# Reading Side-Chain Replacements at a Peptidase Interface

The target is a prolyl oligopeptidase family serine peptidase from an Anaerolineae bacterium.

Target sequence: MVQTSYRSEPLNYVLSIPDSDVPADGWPVILFLHGSGERGIDPDVVRQYGLPRFIDEGLKVPFIVLSPQCPEGETWDTQVVPTGVLMEDVLGSLPTNKHRKYVTGLSMGGHGCWFMGITYPERFAAMAMICAPVANANLERDAPVLKNMPVWIFHGEADSVVPVDDAYRYQAALMAVGNPPRMTIYPGVDHNAWDAAYGEPDFFDWLLRHQLT

Starting binder: MKIKSIKKIDDNTLEVKLTNGEIKRYTKEDLKQFKGYRVAELFSDDSQGPLNRFAAELERKNA

A model of the two together, with the target as the first chain:
């Protein structure tokens, strides 16, 4: 995989492209949303955690991975539309599988996944949320928008930054609309469950089981 | 038009910032021209979801 950092408008980003032959239907796509510590003006900071870090360490996956950078002083809920613009601009010039686009994120980025999904439900075939705070999400209003969205929720049971109860609040909202999510709660794990979540042997295969019609 | 941000700046006004530095402002009266939106919902305390959907539609129509 080749991973490159870009300074760009509307957002800086990191882009990872497989270096093997393009599949007949194009590459599946992951939109990855980082945590609060990776905000800023230097896109290389995005590479410090989650999928961009694992890719730098040698992870090879059959996906284009787009990892935008949230500006300093913002959170992903306010950056959904510029992220949507970036997706269209960057991916529009790449050999992508239009039926196999996914969103995932950790902490602030897990919260961002919810907002991306409710704004662009037609763009994502599945969503994987890791250590996601509920914060300002209106779960009762939002969950009906996601009634057909495959969701996998990951959380550390002992998370001291985002209480595990927030994972159960997301779960309850999705269950209420008839869409029970897949749940993985890590016993004794604090606010770093993304290392275990992205290391799950089934993570990428689970995404690929889902596609848009 | 490429939208950088949208937010409620007071009880009557939305502010849309563009990537080219341009700022557009919409009052509740201005928003009546857009069908399919509840103006009151765009100004609620938890309005970021509705604001994002409005901005995404505005972006799509002007792309």
């Amino acid at each position: 995989m080749v991973q490159t950092s870009y300074r760009s408008e509307p957002l800086n980003y990191v882009l990872s492209i497989p270096d093997s032959d393009v599949p007949a239907d194009g590459w599946p796509v992951i939109l990855f949303l980082h945590g609060s510590g990776e905000r800023g003006i230097d896109p290389d900071v995005v590479r410090q955690y989650g999928l961009p870090r694992f890719i730098d360490e040698g992870l090879k996956v059959p996906f284009i991975v787009l990892s935008p950078q949230c500006p300093e002083g913002e959170t992903w809920d306010t950056q959904v539309v510029p992220t949507g613009v970036l997706m269209e601009d960057v991916l529009g010039s790449l050999p992508t599988n239009k039926h196999r686009k996914y969103v995932t994120g950790l902490s602030m980025g897990g919260h961002g996944c919810w907002f991306m999904g409710i704004t662009y439900p037609e763009r994502f075939a599945a969503m994987a949320m890791i250590c996601a705070p509920v914060a300002n999400a209106n779960l009762e209003r939002d969950a009906p928008v996601l009634k057909n969205m495959p969701v996998w929720i990951f959380h550390g049971e002992a998370d001291s930054v985002v209480p595990v109860d927030d994972a159960y609040r997301y779960q309850a909202a999705l269950m209420a609309v008839g869409n029970p999510p897949r749940m993985t709660i890590y016993p004794g794990v604090d606010h770093n469950a993304w290392d275990a979540a992205y290391g799950e042997p089934d993570f990428f295969d689970w995404l690929l089981r889902h596609q848009l019609t | 038009m490429k939208i950088k941000s949208i937010k409620k700046i007071d009880d009557n006004t939305l502010e849309v910032k563009l990537t080219n530095g341009e700022i557009k402002r919409y009052t509740k009266e201005d928003l009546k021209q857009f069908k399919g939106y509840r103006v009151a919902e765009l100004f609620s305390d938890d309005s970021q979801g509705p604001l994002n959907r409005f901005a995404a539609e505005l972006e799509r129509k002007n792309a």

Every structure and every outcome below is computed, not measured: the verdicts on binding are predictions that rest on a model's own score for the interface.

## 1. Lys2Ala and Lys4Glu

The first trial combines Lys2Ala, in a loop of the binder, with Lys4Glu, in its first strand. The pair is predicted to be strongly deleterious, and the baseline remains the starting design. There, the binder's Lys2 lies against the target's Val85 and forms a salt bridge with Asp89, while Lys4 only grazes Glu9, Gln79 and Pro82. The model does not settle on a placement for the variant, so its new contacts cannot be read. A likely factor is charge: Ala2 cannot pair with Asp89, and Glu4 would bring a negative charge towards the target's Glu9.

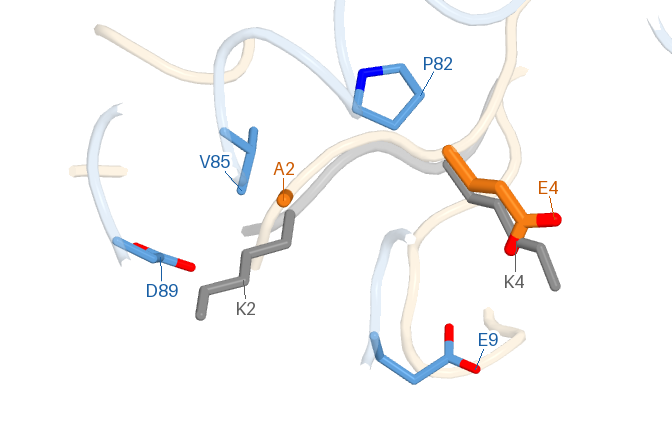
Lys2Ala and Lys4Glu, laid onto the earlier design's pose, with the old side chains gray, the new ones orange and the target's Glu9, Pro82, Val85 and Asp89 blue. Only one of the repeated predictions is pictured each time, with dashes for its possible hydrogen bonds; the text goes by what most predictions agree on, which may be fewer bonds.

## 2. Lys2Ile and Glu41Lys

Here Lys2Ile is joined by Glu41Lys, in the binder's second helix. The double replacement scores far below the baseline, which is kept. Ile2 still rests on the target's Val85, but the salt bridge to Asp89 is gone. At position 41, a slight contact with the target's Arg141 disappears, and the binder's Arg53 also moves out of reach of Arg141. The loss probably reflects charge, since Ile2 offers Asp89 nothing to pair with and Lys41 puts a positive charge on the side facing Arg141.

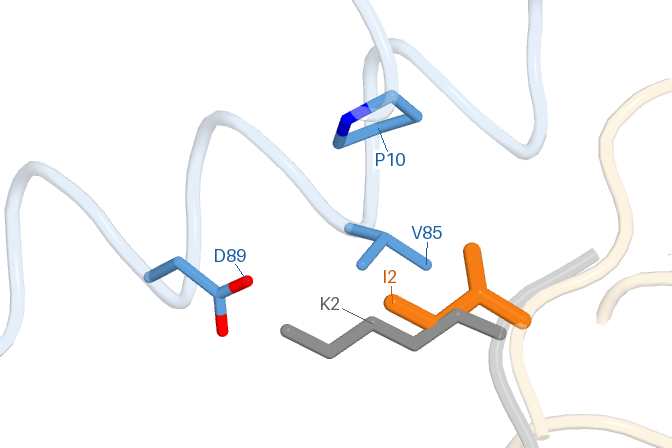
Lys2Ile beside the target's Pro10, Val85 and Asp89.

## 3. Lys4Phe and Arg53Pro

This trial pairs Lys4Phe, in the first strand, with Arg53Pro, in the binder's third helix. A large predicted loss follows, and the baseline is unchanged. Arg53 sits close to the target's Arg141, two like charges side by side, so removing it might look attractive. Yet the variant has no dependable predicted placement. Proline fits poorly within a helix, which may be why relieving the charge clash brings no benefit, though Lys4Phe could also contribute.

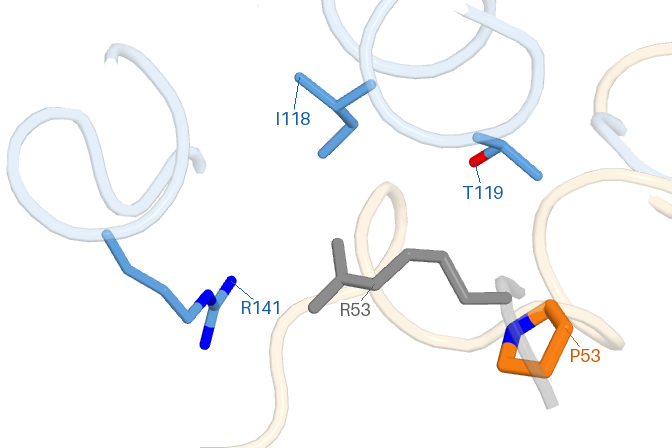
Arg53Pro, laid onto the earlier design's pose, near the target's Ile118, Thr119 and Arg141.

## 4. Lys2Arg and Val39Ile

Lys2Arg is tried together with Val39Ile, in the second helix. The pair is predicted to be beneficial, a plain gain, and this design becomes the new baseline. Arg2 keeps its predecessor's contact with the target's Val85 and its salt bridge with Asp89, and adds a second salt bridge with Glu88. Position 39 touches nothing on the target before or after. The gain plausibly comes from a positive charge better shared between two acidic residues, but the trial does not separate the two replacements.

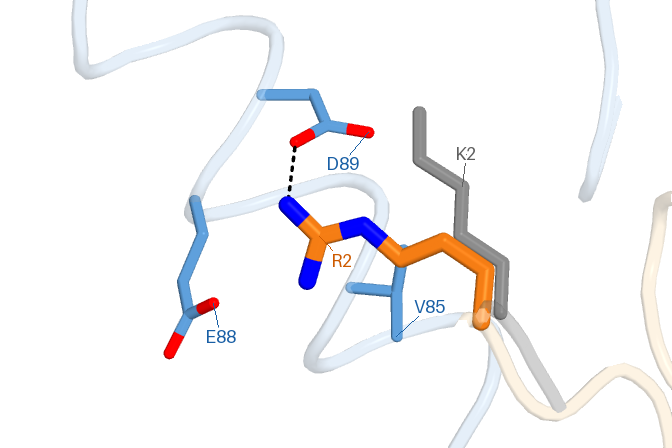
Lys2Arg beside the target's Val85, Glu88 and Asp89.

## 5. Gln48Asn and Gly49Met

Two neighbours at the start of the third helix change: Gln48Asn and Gly49Met. By the score the variant is far inferior, and the baseline stays. Asn48 gains a hydrogen bond to the target's Asp77 but no longer reaches Thr78, while Met49 lies against Ile118 and Arg141. Nearby, the binder's Asp46 loses its hydrogen bond to Asn138 and both its links to Arg141, a salt bridge and a hydrogen bond from its own backbone. Losing that charge pairing probably outweighs the new contacts.

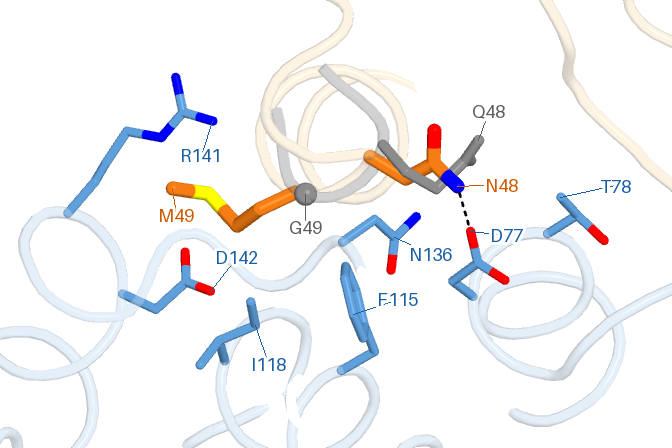
Gln48Asn and Gly49Met among the target's Asp77, Thr78, Phe115, Ile118, Asn136, Arg141 and Asp142.

## 6. Thr19Leu and Gln48Arg

Thr19Leu, in a binder loop, is combined with Gln48Arg, in the third helix. The result is a plain predicted gain, and the pair is carried forward in the new baseline. Leu19 rests on the target's Pro10, as Thr19 did, but with a larger nonpolar surface. Arg48 keeps contact with Asp77 and Thr78 and extends to Phe115. A positive side chain beside Asp77 suits the local charge, which may help. Which replacement matters more is not resolved, and a contact between the binder's Glu59 and Val85 weakens.

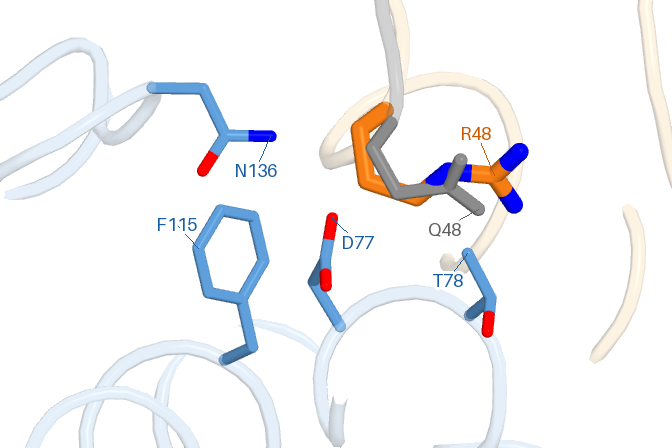
Gln48Arg beside the target's Asp77, Thr78, Phe115 and Asn136.

## 7. Pro50Asp and Asn52Asp

Both replacements, Pro50Asp and Asn52Asp, introduce acids into the third helix. Together they are predicted to be severely harmful, so the baseline holds. Pro50 lies against the target's Arg141. Asn52 uses its side chain to hydrogen-bond the backbone of Asp77 and also touches Val80 and Thr119. The variant's placement is too uncertain to show what replaces these contacts. Asp50 might have been expected to suit Arg141, but Asp52 would set a negative charge near Asp77, a probable cost.

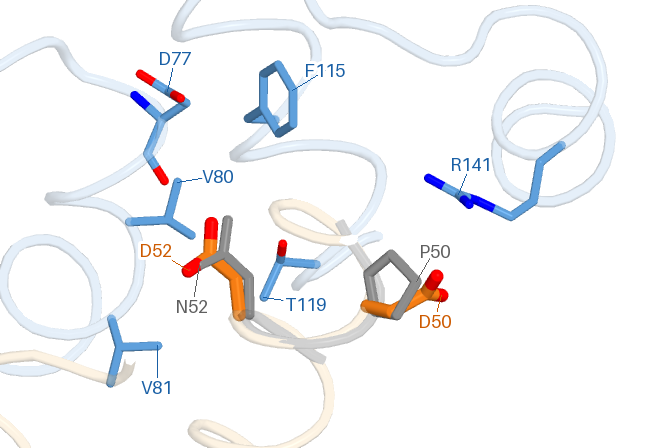
Pro50Asp and Asn52Asp, laid onto the earlier design's pose, near the target's Asp77, Val80, Val81, Phe115, Thr119 and Arg141.

## 8. Ile6Leu and Asn52Asp

Asn52Asp appears again, now with Ile6Leu in the first strand. The variant falls far below the baseline, which is retained. Ile6 makes no lasting contact with the target, and Leu is a similar nonpolar residue, so suspicion falls on position 52, where the acid again faces the target's Asp77. That remains an inference: the model gives no reliable pose, and Asn52Asp is not tested alone.

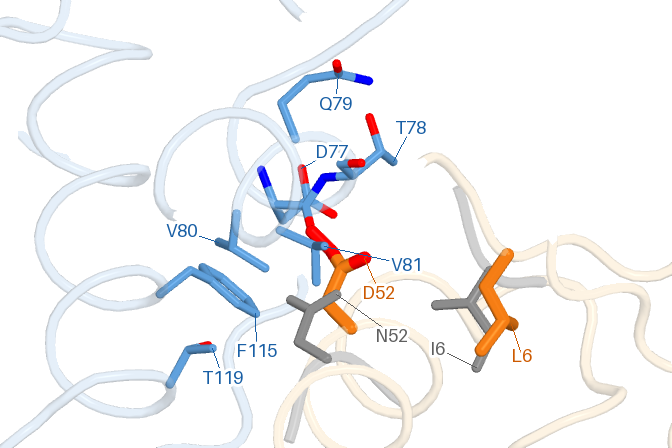
Asn52Asp and Ile6Leu, with the target's Asp77, Thr78, Gln79, Val80, Val81, Phe115 and Thr119.

## 9. Arg2Phe and Glu59Asp

Arg2Phe, in the loop, is tried with Glu59Asp, late in the third helix. The predicted loss is large, and the baseline does not move. In it, Arg2 contacts the target's Val85 and pairs with Asp89, while Glu59 lightly touches Val81 and Val85. No trustworthy arrangement emerges for the variant. Phe2 could offer a nonpolar surface to Val85 but has no charge for Asp89, a likely part of the penalty.

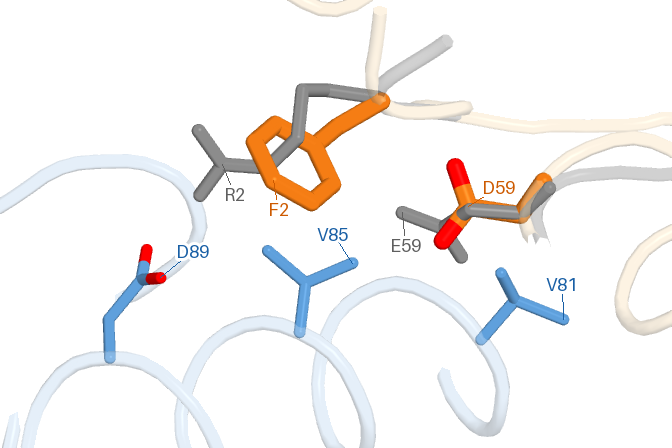
Arg2Phe and Glu59Asp, laid onto the earlier design's pose, near the target's Val81, Val85 and Asp89.

## 10. Arg2Leu and Asn52Tyr

This trial joins Arg2Leu to Asn52Tyr. It is predicted to be highly deleterious, leaving the baseline in place. Leu2, like Phe2, lacks the charge that pairs with the target's Asp89. Tyr52 replaces a compact side chain that bonds to the backbone of Asp77 and fits against Val80 and Thr119. The model cannot place the variant with confidence; lost charge at one site and excess bulk at the other are both plausible causes.

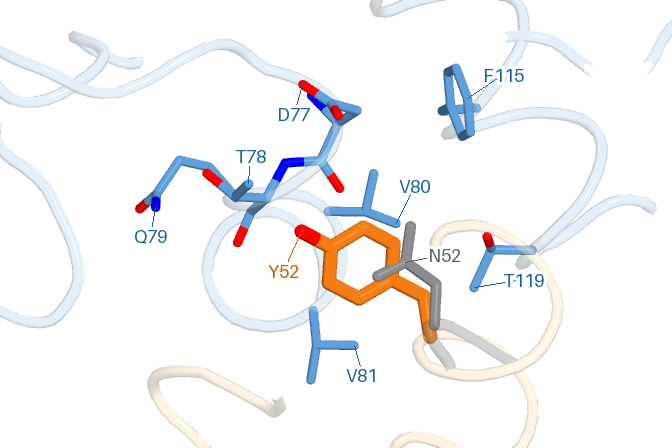
Asn52Tyr, laid onto the earlier design's pose, near the target's Asp77, Thr78, Gln79, Val80, Val81, Phe115 and Thr119.

## 11. Ala56Glu and Glu59Leu

Ala56Glu and Glu59Leu sit close together in the third helix. The variant scores far below the baseline, which stands. On contacts alone this is surprising. Glu56 keeps Ala56's contact with the target's Tyr120 and adds a hydrogen bond to it, plus a salt bridge with Arg123. Leu59 grazes Val81 and Val85 just as Glu59 did. The contacts do not explain the loss.

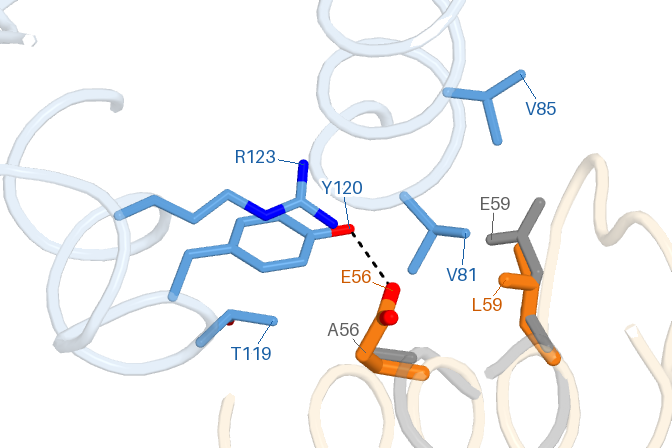
Ala56Glu and Glu59Leu beside the target's Val81, Val85, Thr119, Tyr120 and Arg123.

## 12. Glu41Gln and Pro50Ala

Glu41Gln, in the second helix, and Pro50Ala, in the third, both alter residues near the target's Arg141. The pair is far inferior by the score, and the baseline is kept. Glu41 touches Arg141 only lightly; Pro50 rests more firmly against it. The variant's pose is not dependable. Gln41 gives up a negative charge near a positive residue, which may contribute, as may the smaller surface of Ala50.

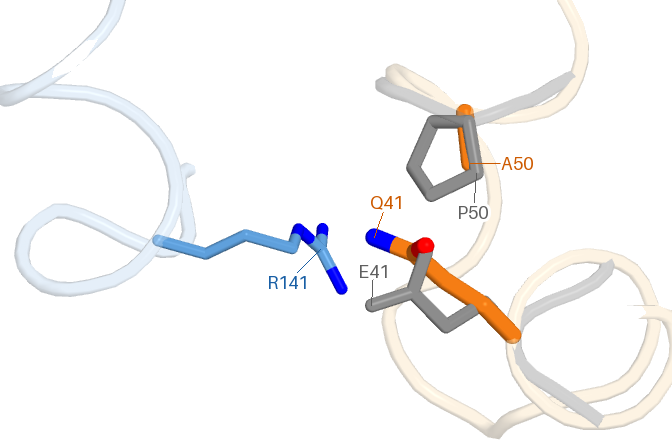
Pro50Ala and Glu41Gln, laid onto the earlier design's pose, near the target's Arg141.

## 13. Glu41Val and Ala55Phe

Glu41Val is combined with Ala55Phe, in the third helix. A large predicted loss results, with no change to the baseline. Val41 drops the faint contact with the target's Arg141. Phe55, despite its size, touches Val81 no more than Ala55 did. So small a change in contacts does not account for so large a drop, although the negative charge at position 41 has again been removed.

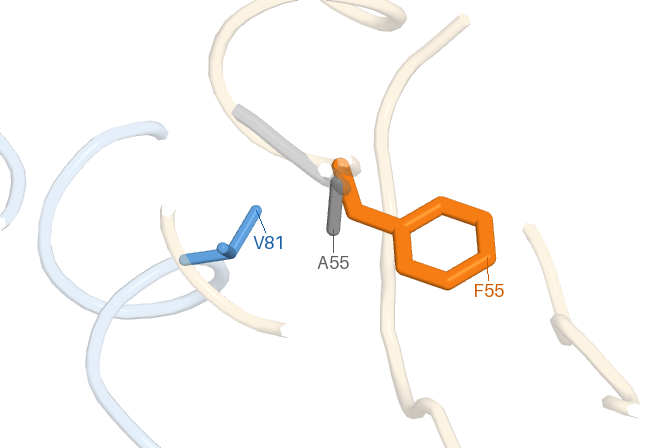
Ala55Phe beside the target's Val81.

## 14. Ala56Met and Arg60Ala

Two more third-helix positions change: Ala56Met and Arg60Ala. The variant is predicted to be markedly harmful, and the baseline survives. Met56 keeps the target's Tyr120 and adds Thr119, while position 60 has no lasting target contact either way. However, the whole binder shifts, and Asn52 loses Val80 and Thr119. The larger side chain at position 56 may force that shift, though Arg60Ala cannot be excluded.

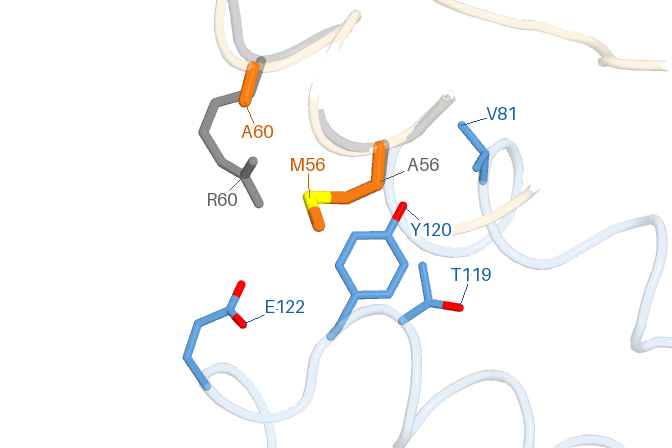
Ala56Met and Arg60Ala, with the target's Val81, Thr119, Tyr120 and Glu122.

## 15. Glu41Asp and Glu59Met

Glu41Asp shortens an acid in the second helix, and Glu59Met replaces one in the third. The pair is superior by the score, a plain predicted gain, and it becomes the baseline. Met59 now lies firmly against the target's Val81 and Val85, where Glu59 only brushed them, and the binder's Asn52 and Ala55 also close on Val81. Asp41 loses the slight contact with Arg141 but keeps the negative charge. A nonpolar side chain meeting two valines is the likeliest source of the gain, though the two replacements are not separated.

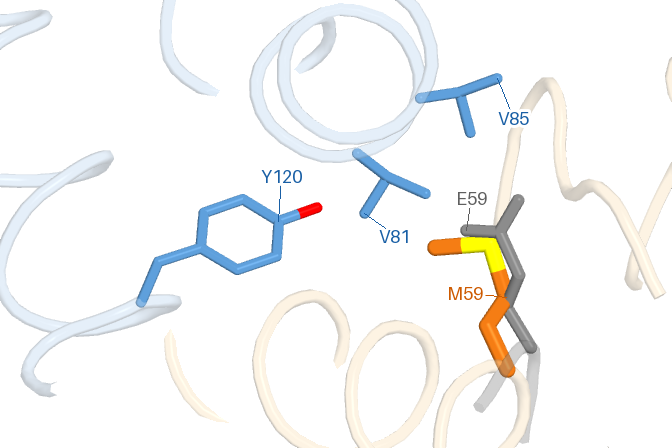
Glu59Met beside the target's Val81, Val85 and Tyr120.

## 16. Ile3Pro and Arg53Pro

Prolines enter at two sites: Ile3Pro in the loop and Arg53Pro in the third helix. The double replacement is predicted to be strongly deleterious, and the baseline is unaltered. Ile3 rests on the target's Val81, and Arg53 now lies against Ile118. Neither contact can be followed into the variant, whose placement is unsettled. As before, a proline within the helix is a plausible cause of trouble, with Ile3Pro a possible partner in it.

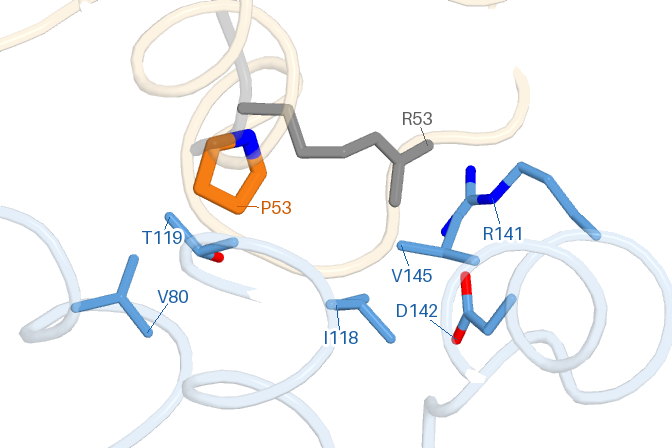
Arg53Pro near the target's Val80, Ile118, Thr119, Arg141, Asp142 and Val145.

## 17. Leu19Met and Ala55Asn

Leu19Met, in the loop, is tried with Ala55Asn, in the third helix. The variant scores far below the baseline, which remains. Met19 loses the target's Pro10 altogether. Asn55 keeps Val81, but the binder's Ile3 and Asn52 both let go of it. Placing a polar side chain beside Val81 may disturb this nonpolar cluster, but the trial cannot divide the blame between the two replacements.

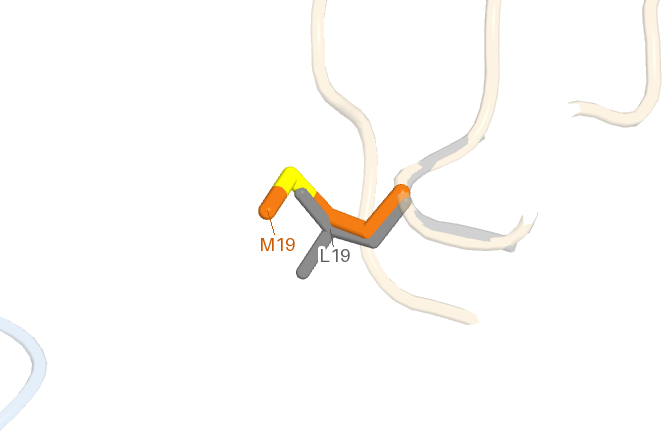
Leu19Met, with the old binder laid onto the new pose; no target residue is close enough to be drawn.

## 18. Asn52Lys and Ala56Lys

Asn52Lys and Ala56Lys put two long, charged side chains on the third helix. The predicted loss is large, and the baseline keeps its place. Asn52 bonds to the backbone of the target's Asp77 and touches Val80, Val81 and Thr119; Ala56 lies against Tyr120. The variant has no well-defined pose. A positive charge near Asp77 might seem welcome, but Lys is much bulkier than Asn or Ala, and this may be what the closely packed surface cannot accept.

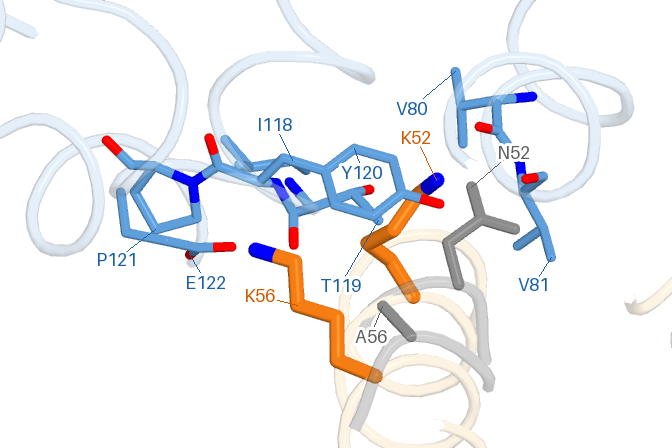
Asn52Lys and Ala56Lys, laid onto the earlier design's pose, near the target's Val80, Val81, Ile118, Thr119, Tyr120, Pro121 and Glu122.

## The best design and what the target wants

The best design by the score is the baseline set in trial 15. It carries Lys2Arg, Thr19Leu, Val39Ile, Glu41Asp, Gln48Arg and Glu59Met, and is predicted to be far superior to the starting binder.

Best binder: MRIKSIKKIDDNTLEVKLLNGEIKRYTKEDLKQFKGYRIADLFSDDSRGPLNRFAAELMRKNA

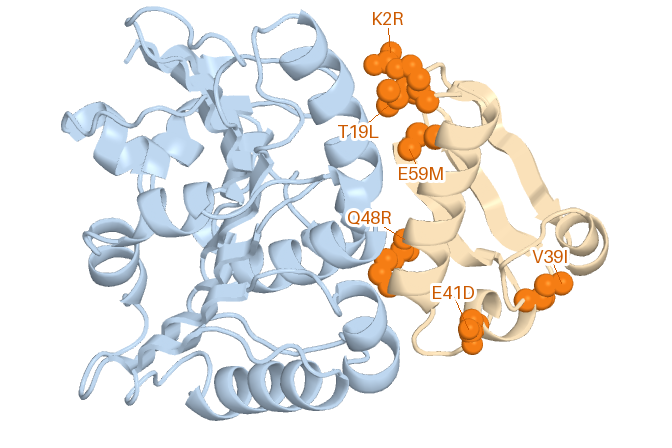
The whole complex, target pale blue and binder pale orange, with the side chains that differ from the start shown as orange spheres.

The predictions favor a positive side chain at binder position 2, facing the target's Asp89. Arg serves better than Lys in the one pair that compares them, and all four uncharged replacements there accompany large losses. They also favor Arg48 beside Asp77, Thr78 and Phe115, and an unaltered Asp46, whose links to Asn138 and Arg141 vanish in one failed trial.

The target's valines call for nonpolar partners: Ile3 and Met59 meet Val81, and Met59 also reaches Val85. Leu19 covers Pro10. Leu at position 59 does not make the fuller contact of Met, but it was tried only alongside Ala56Glu.

Asn52 looks the least replaceable. Asp, Tyr and Lys all fail there, and each gives up the side chain that bonds to the backbone of Asp77. It is sensible to keep Ala55 and Ala56 small, to leave Pro50 against Arg141, to hold an acid at position 41, and to avoid proline at position 53.

Every trial changes two residues at once, so these are patterns rather than isolated effects. The case is firmest where different pairings agree, as at positions 2 and 52, and weakest where a position was tested once.